# Fitting a nanobody around a tryptophan

A tryptophan on a helix marks this binding site, with a second tryptophan in a loop and several charged side chains nearby. The target is a methylated-DNA-[protein]-cysteine S-methyltransferase DNA binding domain-containing protein from Crenobacter cavernae. All structures and outcomes here are computed predictions, untested by experiment.

Target sequence: MTLPNDFTARLAAQLAAVPEGRVVSYGQLSELAGRPRHARHVGQWLKHLPEASGLPWQRVVASDGTIPERGEGRADWQRMLLEEEGVPFKRDGRVDMTLARWIPEG

Starting nanobody: QVQLQESGGGLVQAGGSLRLSCAASGITFSNKALAWYRQTPGKQRERIAIILPGGFIIYVDSVKGRFTISRDDAKNTMYLQMNSLIPEDTAVYYCNLMMLEGGRLIRFWGRGTQVTVSS

Structure prediction before any mutation:
């Protein structure tokens, strides 16, 4: 099923706003873009982002801080990028969402 | 043995441009991540641009729109085009090549090239 153009434009706008050193969950991003409970569609959209988009896709993680394996070592690259941004991780390798989750200003 | 050699640094006036190159020997760029880092005295080395395997490019905000990273895998060379330079861009710029081997991240670094931007 094709995602609506207005939803994907709002996803891109919200993702572009996530600051360095912060993360959002797939569900949070779907809610910020105006369609709560569309986390799976957000994941599908992220998988197909154009190479030159410049969007900070690395700042999207699971709600529990898990970085899902997507093949080709992408989870390891994402972890490296987040560590360099100063994102805190728990000892089990998950992002510490209590400290890292982005709280947009209203 | 893997060697990375940066070139193209130097002194430039604010508003000017430079193009940095990084040539590799002993390793090919295919399936590797490539990045430019920079470091000023007393500060930690900062990643400013990266190309991942698969071609995704990420810049830090301070260089977006001014700097362009690119790669030419046939020539085993990476580039950084730096436009609209400002004195805050003054730093040693390092080439970084990264690969995953058995789930471990392995990095190789160049020697660095000095970029100095005068006002």
């Amino acid at each position: 099923m094709t995602l609506p153009n207005d939803f994907t434009a709002r996803l891109a706008a919200q993702l572009a706003a996530v600051p360095e050193g912060r993360v959002v969950s797939y569900g949070q991003l779907s809610e910020l873009a105006g369609r709560p409970r569309h986390a799976r569609h957000v994941g599908q959209w992220l998988k197909h982002l154009p190479e030159a988009s410049g969007l900070p896709w690395q700042r999207v993680v699971a709600s529990d801080g898990t970085i899902p394996e997507r093949g080709e070592g992408r989870a390891d690259w994402q972890r490296m990028l987040l560590e360099e941004e100063g994102v805190p991780f728990k000892r089990d390798g998950r992002v510490d969402m209590t400290l890292a989750r982005w709280i947009p200003e209203g | 043995q893997v060697q990375l050699q940066e070139s193209g640094g130097g002194l430039v006036q604010a508003g000017g441009s430079l193009r940095l190159s990084c040539a590799a020997s002993g390793i090919t760029f295919s399936n590797k991540a490539l990045a430019w880092y920079r470091q000023t005295p007393g500060k930690q080395r900062e990643r400013i641009a990266i190309i991942l395997p698969g071609g995704f490019i990420i810049y830090v905000d301070s260089v977006k729109g001014r700097f362009t990273i690119s790669r030419d895998d046939a020539k085993n060379t990476m580039y950084l085009q730096m436009n609209s330079l400002i004195p805050e861009d003054t730093a040693v710029y390092y080439c970084n090549l990264m690969m995953l081997e058995g789930g471990r991240l392995i990095r190789f670094w160049g020697r660095g090239t000095q970029v100095t931007v005068s006002s």

Numbering is sequential along each chain, rather than following an antibody scheme. Initially, all three of the nanobody's binding loops (CDRs) touch target Trp77, while its Tyr37, Arg47 and Arg107 meet target Glu84. Every substitution is in the nanobody, and each design is compared with the parent sequence, the best so far.

## 1. What does Pro53→Ile/Phe56→Ala do?

The modelled interface deteriorates sharply. In the parent's CDR2, Pro53 rests on target Trp77, and Phe56 lies against target Leu49, Trp57 and Arg74. The variant has no reliable placement, perhaps because it gives up both proline's rigidity and a broad aromatic surface.

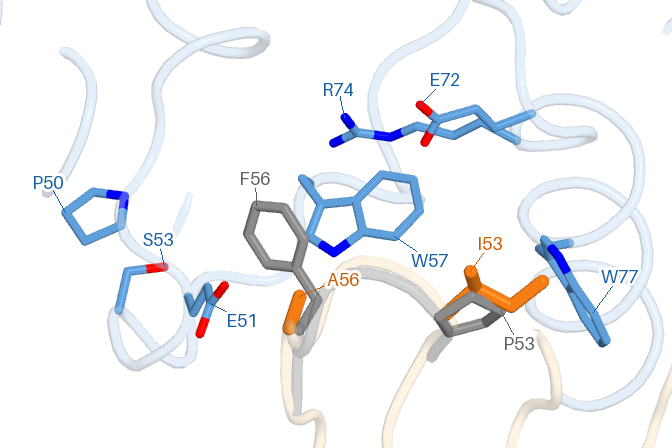
Pro53→Ile/Phe56→Ala overlaid on the parent's pose near target Trp57, Arg74 and Trp77, with old side chains gray, new ones orange and target residues blue. Only one of the repeated predictions is pictured each time, with dashes for its possible hydrogen bonds; the discussion ignores those that don't recur across predictions.

## 2. How does Leu52→Phe/Ile57→Thr fare?

It scores far below the parent, and its position is uncertain. In CDR2, Leu52 touches both target tryptophans, Trp57 and Trp77, whereas Ile57 only grazes target Glu51 and Gly54. A rigid ring may crowd the tryptophans, though the threonine could also be responsible.

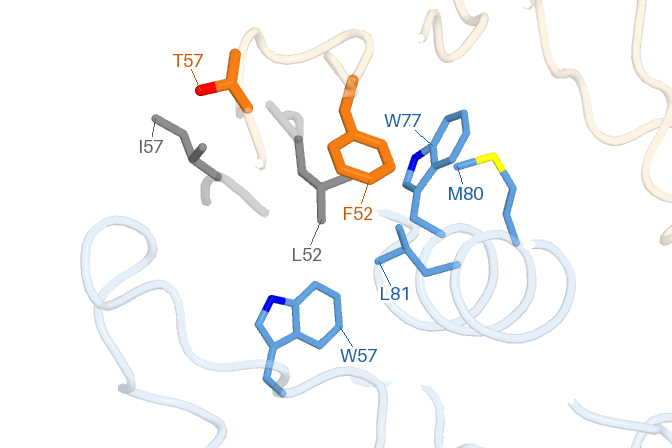
Leu52→Phe/Ile57→Thr with target Trp57, Trp77 and Leu81.

## 3. What follows from Phe56→Pro/Gly103→Tyr?

The interface deteriorates greatly, leaving no dependable binding arrangement. Proline removes Phe56's reach toward target Leu49, Trp57 and Arg74. Tyrosine replaces a CDR3 glycine that only brushes target Asp76. Either substitution could disturb its loop's shape.

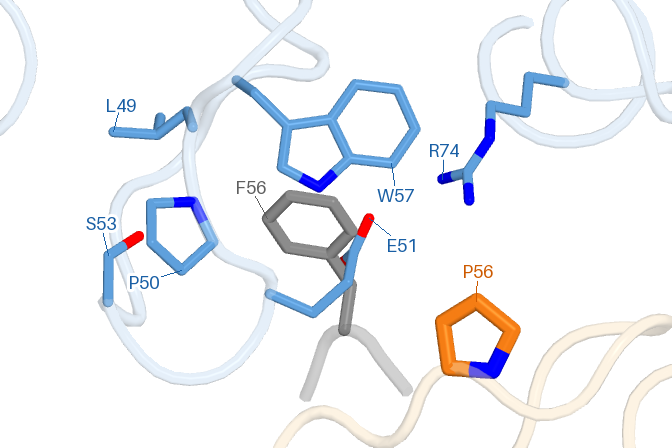
Phe56→Pro near target Leu49, Trp57 and Arg74.

## 4. What happens with Met99→Trp/Leu100→Phe?

This design scores far above the parent and replaces it. In CDR3, Phe100 keeps leucine's contacts with target Asp76 and Trp77 but drops Gly73, while Trp99, like methionine, only skims Trp77. Elsewhere, binder Arg47 gains packing on target Glu84, and binder Leu105 leaves target Met80. An aromatic ring at 100 may suit Trp77's flat surface, but the two substitutions share the credit.

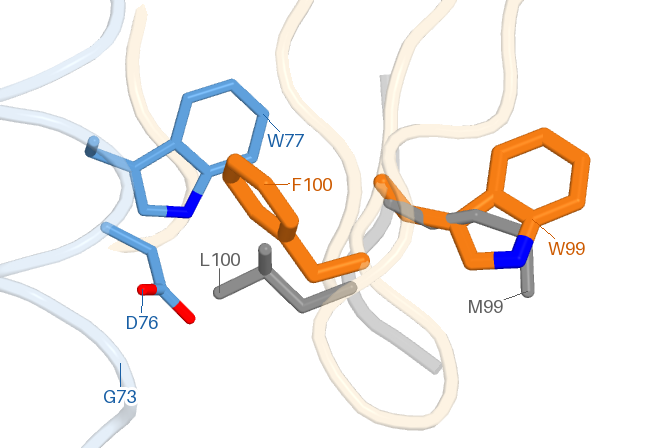
Met99→Trp/Leu100→Phe beside target Gly73, Asp76 and Trp77.

## 5. What is the effect of Leu105→Ile?

The modelled interface deteriorates. Leu105 in CDR3 leans on target Trp77, whereas isoleucine makes only a glancing contact with target Met80. The two are equally large, so branching closer to the backbone probably costs the reach to the tryptophan.

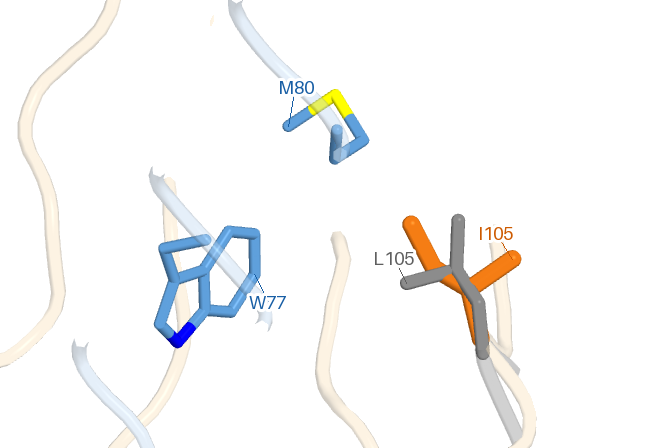
Leu105→Ile near target Trp77 and Met80.

## 6. How does Phe100→Glu compare?

It scores far below the parent, with no settled pose. Phe100 lies against target Asp76 and Trp77, so glutamate likely both removes nonpolar packing and brings a negative charge toward the aspartate.

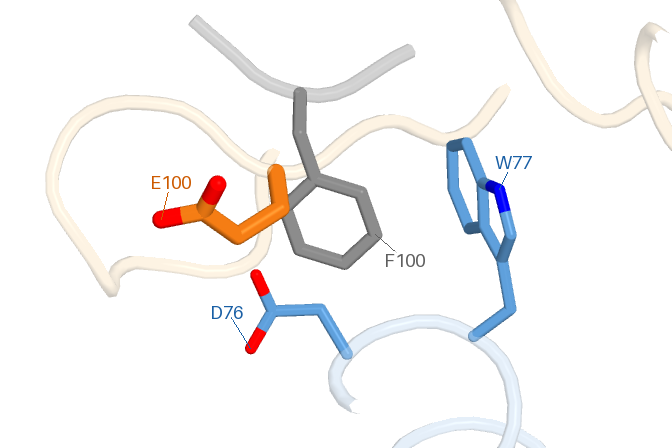
Phe100→Glu beside target Asp76 and Trp77.

## 7. What comes of Ile58→Leu?

The modelled interface improves, and this becomes the parent sequence. Both side chains pack from CDR2 onto target Trp57 and Leu81. Leucine may fit this hydrophobic patch more comfortably, but the unchanged contacts do not explain the gain.

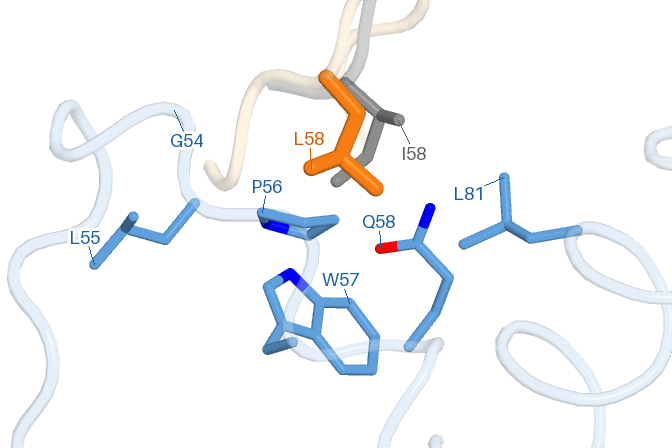
Ile58→Leu near target Trp57 and Leu81.

## 8. What does Phe100→Asn/Arg107→Glu do?

The interface deteriorates severely, and the nanobody cannot be placed with confidence. Asparagine offers a small polar group where Phe100 covers target Asp76 and Trp77. Glutamate replaces a CDR3 arginine that forms a salt bridge with target Glu84, plausibly turning attraction into repulsion. Their separate costs are unknown.

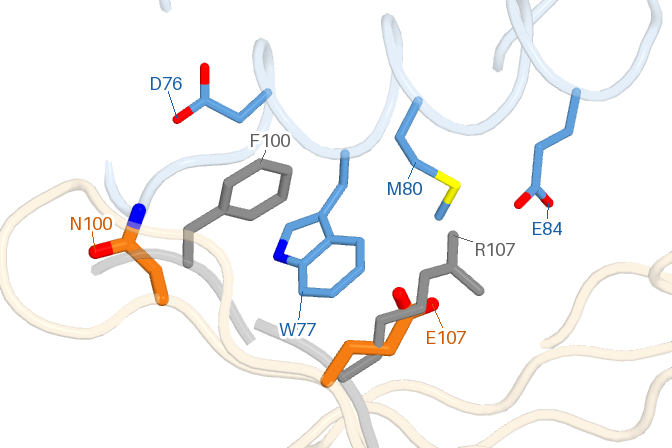
Phe100→Asn/Arg107→Glu overlaid on the parent's pose near target Asp76, Trp77 and Glu84.

## 9. How does Leu52→Ala fare?

It scores below the parent. Leucine spans target Trp57 and Trp77, while alanine holds no lasting contact. Binder Pro53 and Leu105 also lose Trp77. Binder Phe56, which in this parent rests on target Glu51, moves onto Trp77 and target Leu81, perhaps partly filling the gap.

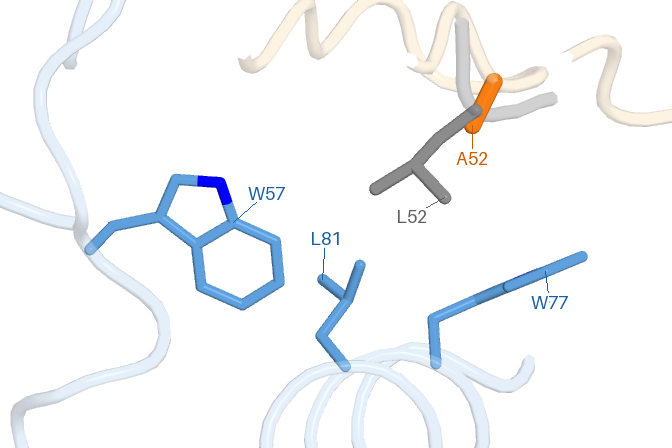
Leu52→Ala with target Trp57, Trp77 and Leu81.

## 10. What happens with Ala33→Gly/Leu52→Arg?

The modelled interface deteriorates markedly. In CDR1, glycine keeps only a trace of alanine's contact with target Trp77. Arg52 still touches both tryptophans but puts a positive charge near target Arg74. Binder residues 56, 58 and 105 lose packing, and new contacts from binder Ile50 and Lys64 apparently fail to compensate.

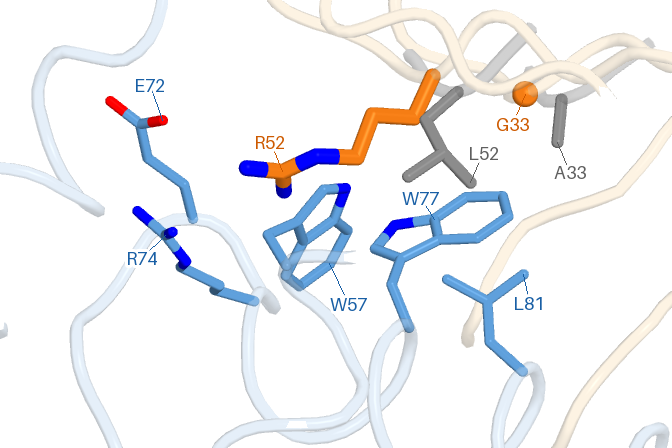
Ala33→Gly/Leu52→Arg near target Trp57, Arg74 and Trp77.

## 11. What follows from Leu52→Val/Leu105→Val?

The design scores far below the parent. Val52 keeps target Trp77 but loses Trp57, and Val105 gives up Trp77 without finding a steady replacement. Valine stays hydrophobic, yet seems too short at both positions.

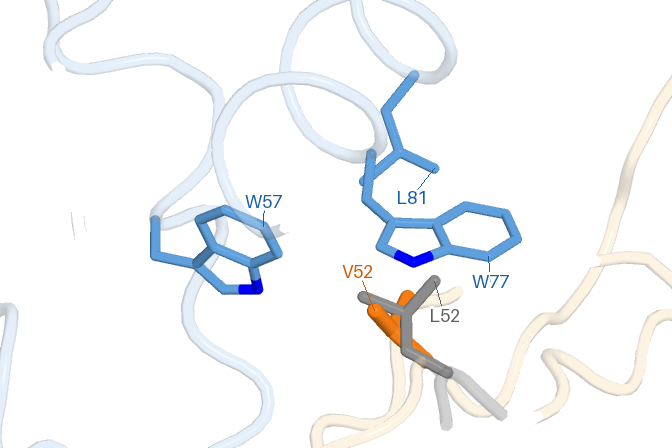
Leu52→Val with target Trp57, Trp77 and Leu81.

## 12. How does Leu52→Asp/Phe100→Trp compare?

The interface deteriorates steeply, and no trustworthy pose emerges. Aspartate puts a charge where leucine touches the two target tryptophans, and tryptophan enlarges the ring lying on target Asp76 and Trp77. Burying that charge could be enough to explain the result, so Trp100 cannot be judged alone.

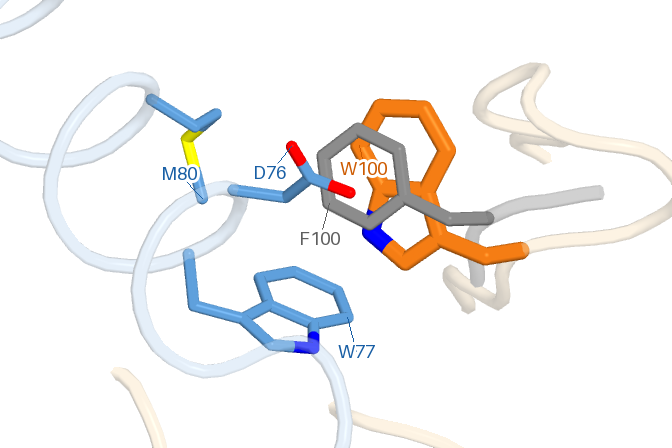
Phe100→Trp overlaid on the parent's pose near target Asp76, Trp77 and Met80.

## 13. What is the effect of Phe56→Arg/Ile57→Leu?

The design scores above the parent and is carried forward. Arg56 keeps phenylalanine's contact with target Glu51, adds target Trp57, and hydrogen-bonds to the backbone of target Leu46 and Lys47. Arginine's long stem and donor-rich tip seem to suit this spot, despite the like charge of target Arg74 nearby.

Binder Leu57 retains isoleucine's backbone-to-backbone hydrogen bond with Glu51 and adds packing on target Ala52. Binder Leu52 also gains target Leu81. Either substitution may contribute.

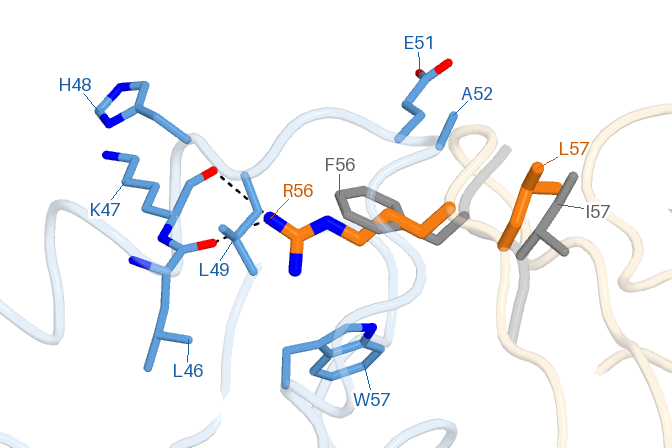
Phe56→Arg/Ile57→Leu near target Leu46, Lys47, Glu51, Ala52 and Trp57.

## 14. What comes of Phe100→Gly?

The modelled interface deteriorates drastically, with no convincing placement. Glycine removes the ring from target Asp76 and Trp77 without adding charge. This suggests that the packing itself matters, although a more flexible loop may also hurt.

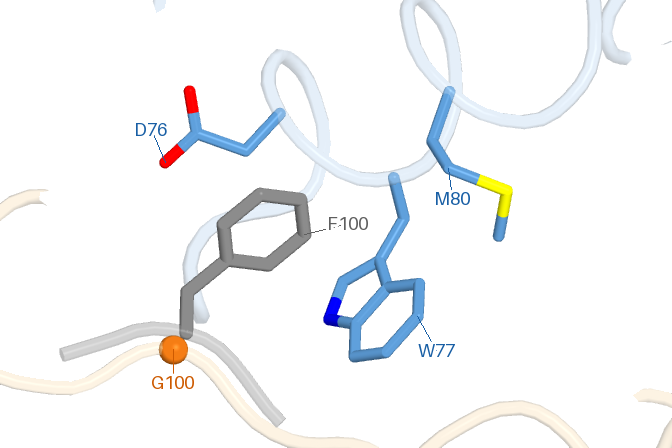
Phe100→Gly overlaid on the parent's pose near target Asp76 and Trp77.

## 15. What does Leu52→Thr/Pro53→Phe do?

It scores far below the parent, and its binding geometry is unresolved. Threonine is shorter and more polar than the leucine touching target Trp57, Trp77 and Leu81. Phenylalanine adds bulk where proline meets Trp77. Either could spoil the CDR2 fit.

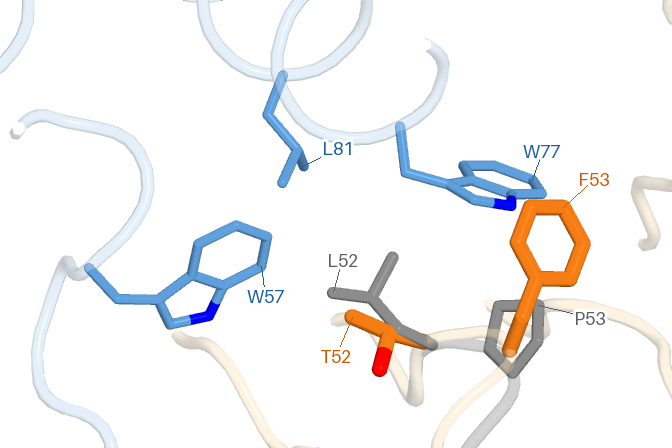
Leu52→Thr/Pro53→Phe overlaid on the parent's pose near target Trp57, Trp77 and Leu81.

## 16. How does Pro53→Ile/Met98→Trp fare?

The interface deteriorates heavily, and the nanobody sits differently. Both original residues touch target Trp77, and neither replacement does. Ile53 grazes target Asp76, while Trp98 in CDR3 keeps methionine's contact with target Met80 and adds Asp76. The larger side chains may not fit the original arrangement.

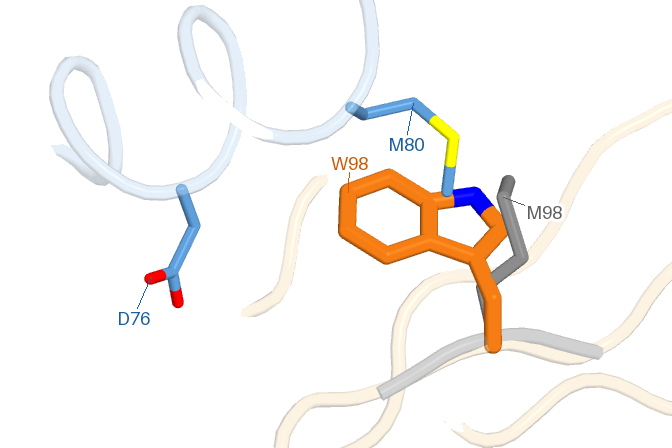
Met98→Trp near target Asp76 and Met80, with the parent overlaid on the variant's pose.

## 17. What happens with Ala33→Met/Pro53→Met?

This design scores far below the parent and adopts another pose. Two compact residues on target Trp77 become long ones, with Met33 packing on target Asp76 and Met53 just reaching it. Space beside the tryptophan appears limited.

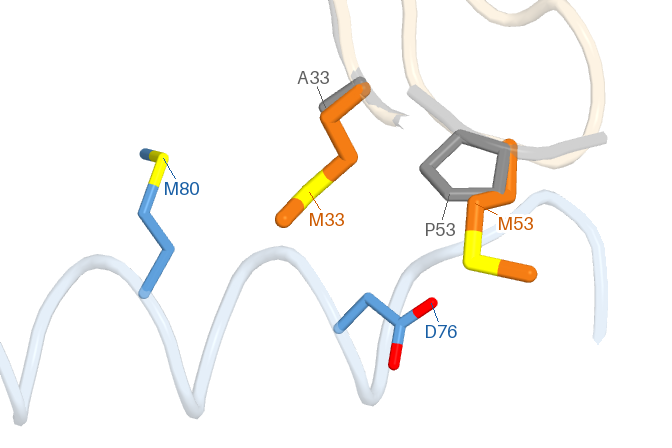
Ala33→Met/Pro53→Met near target Asp76 and Met80, with the parent overlaid on the variant's pose.

## 18. What follows from Gly54→Asp?

The modelled interface scores about level with the parent, which is retained. This CDR2 glycine scarcely touches target Glu51, whereas aspartate forms a salt bridge with target Arg74. Binder Arg56 loses its packing on Glu51, which may offset the gain.

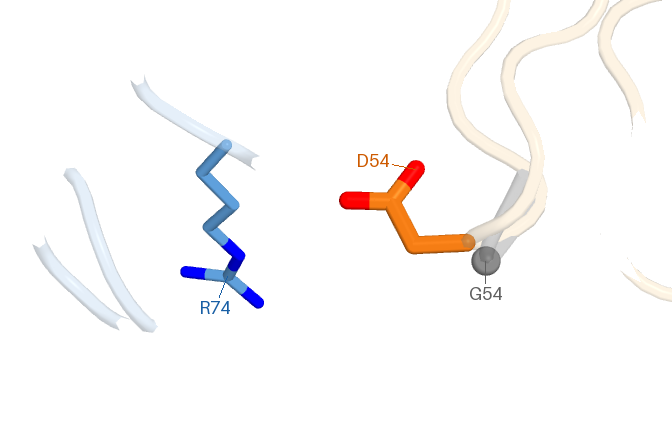
Gly54→Asp beside target Arg74.

## What does this target want from a binder?

The best design is design 13, carrying Phe56→Arg/Ile57→Leu/Ile58→Leu/Met99→Trp/Leu100→Phe. It scores far above the starting nanobody, and its interface is predicted with confidence.

Final nanobody: QVQLQESGGGLVQAGGSLRLSCAASGITFSNKALAWYRQTPGKQRERIAIILPGGRLLYVDSVKGRFTISRDDAKNTMYLQMNSLIPEDTAVYYCNLMWFEGGRLIRFWGRGTQVTVSS

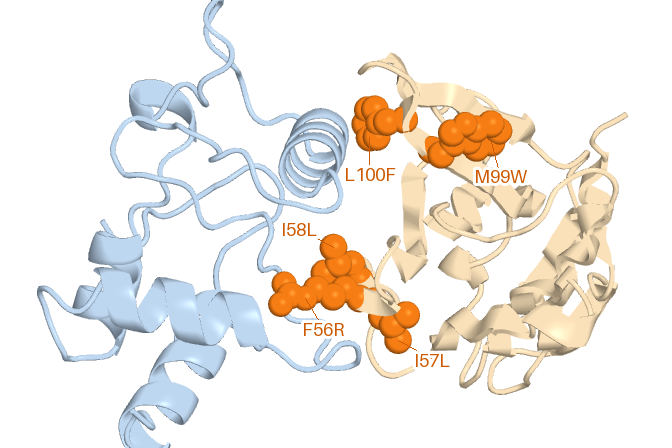
The final complex, with the target pale blue, the nanobody pale orange and side chains that differ from the start as orange spheres.

The predictions favor a close nonpolar fit around target Trp77: compact Ala33 and Pro53, flexible Met98, aromatic Phe100, and leucines at 52 and 105. Single substitutions support Leu52, Phe100 and Leu105 most directly, while the evidence for the others comes from pairs, as does that for the accompanying Trp99.

Target Trp57 and Leu81 favor leucine at binder position 58, with binder Ile50 also covering Leu81. Beside them, the models favor a long hydrogen-bond donor, Arg56, together with Leu57 on the target's Glu51–Ala52 loop. Target Glu84 is met by a hydrogen bond from framework Tyr37 and salt bridges from binder Arg47 and Arg107, though none is tested alone.

The predictions argue against shortening the leucines, removing the ring at 100, crowding Trp77, or placing negative charge against target Asp76 or Glu84. An added salt bridge to target Arg74 brings no clear predicted benefit.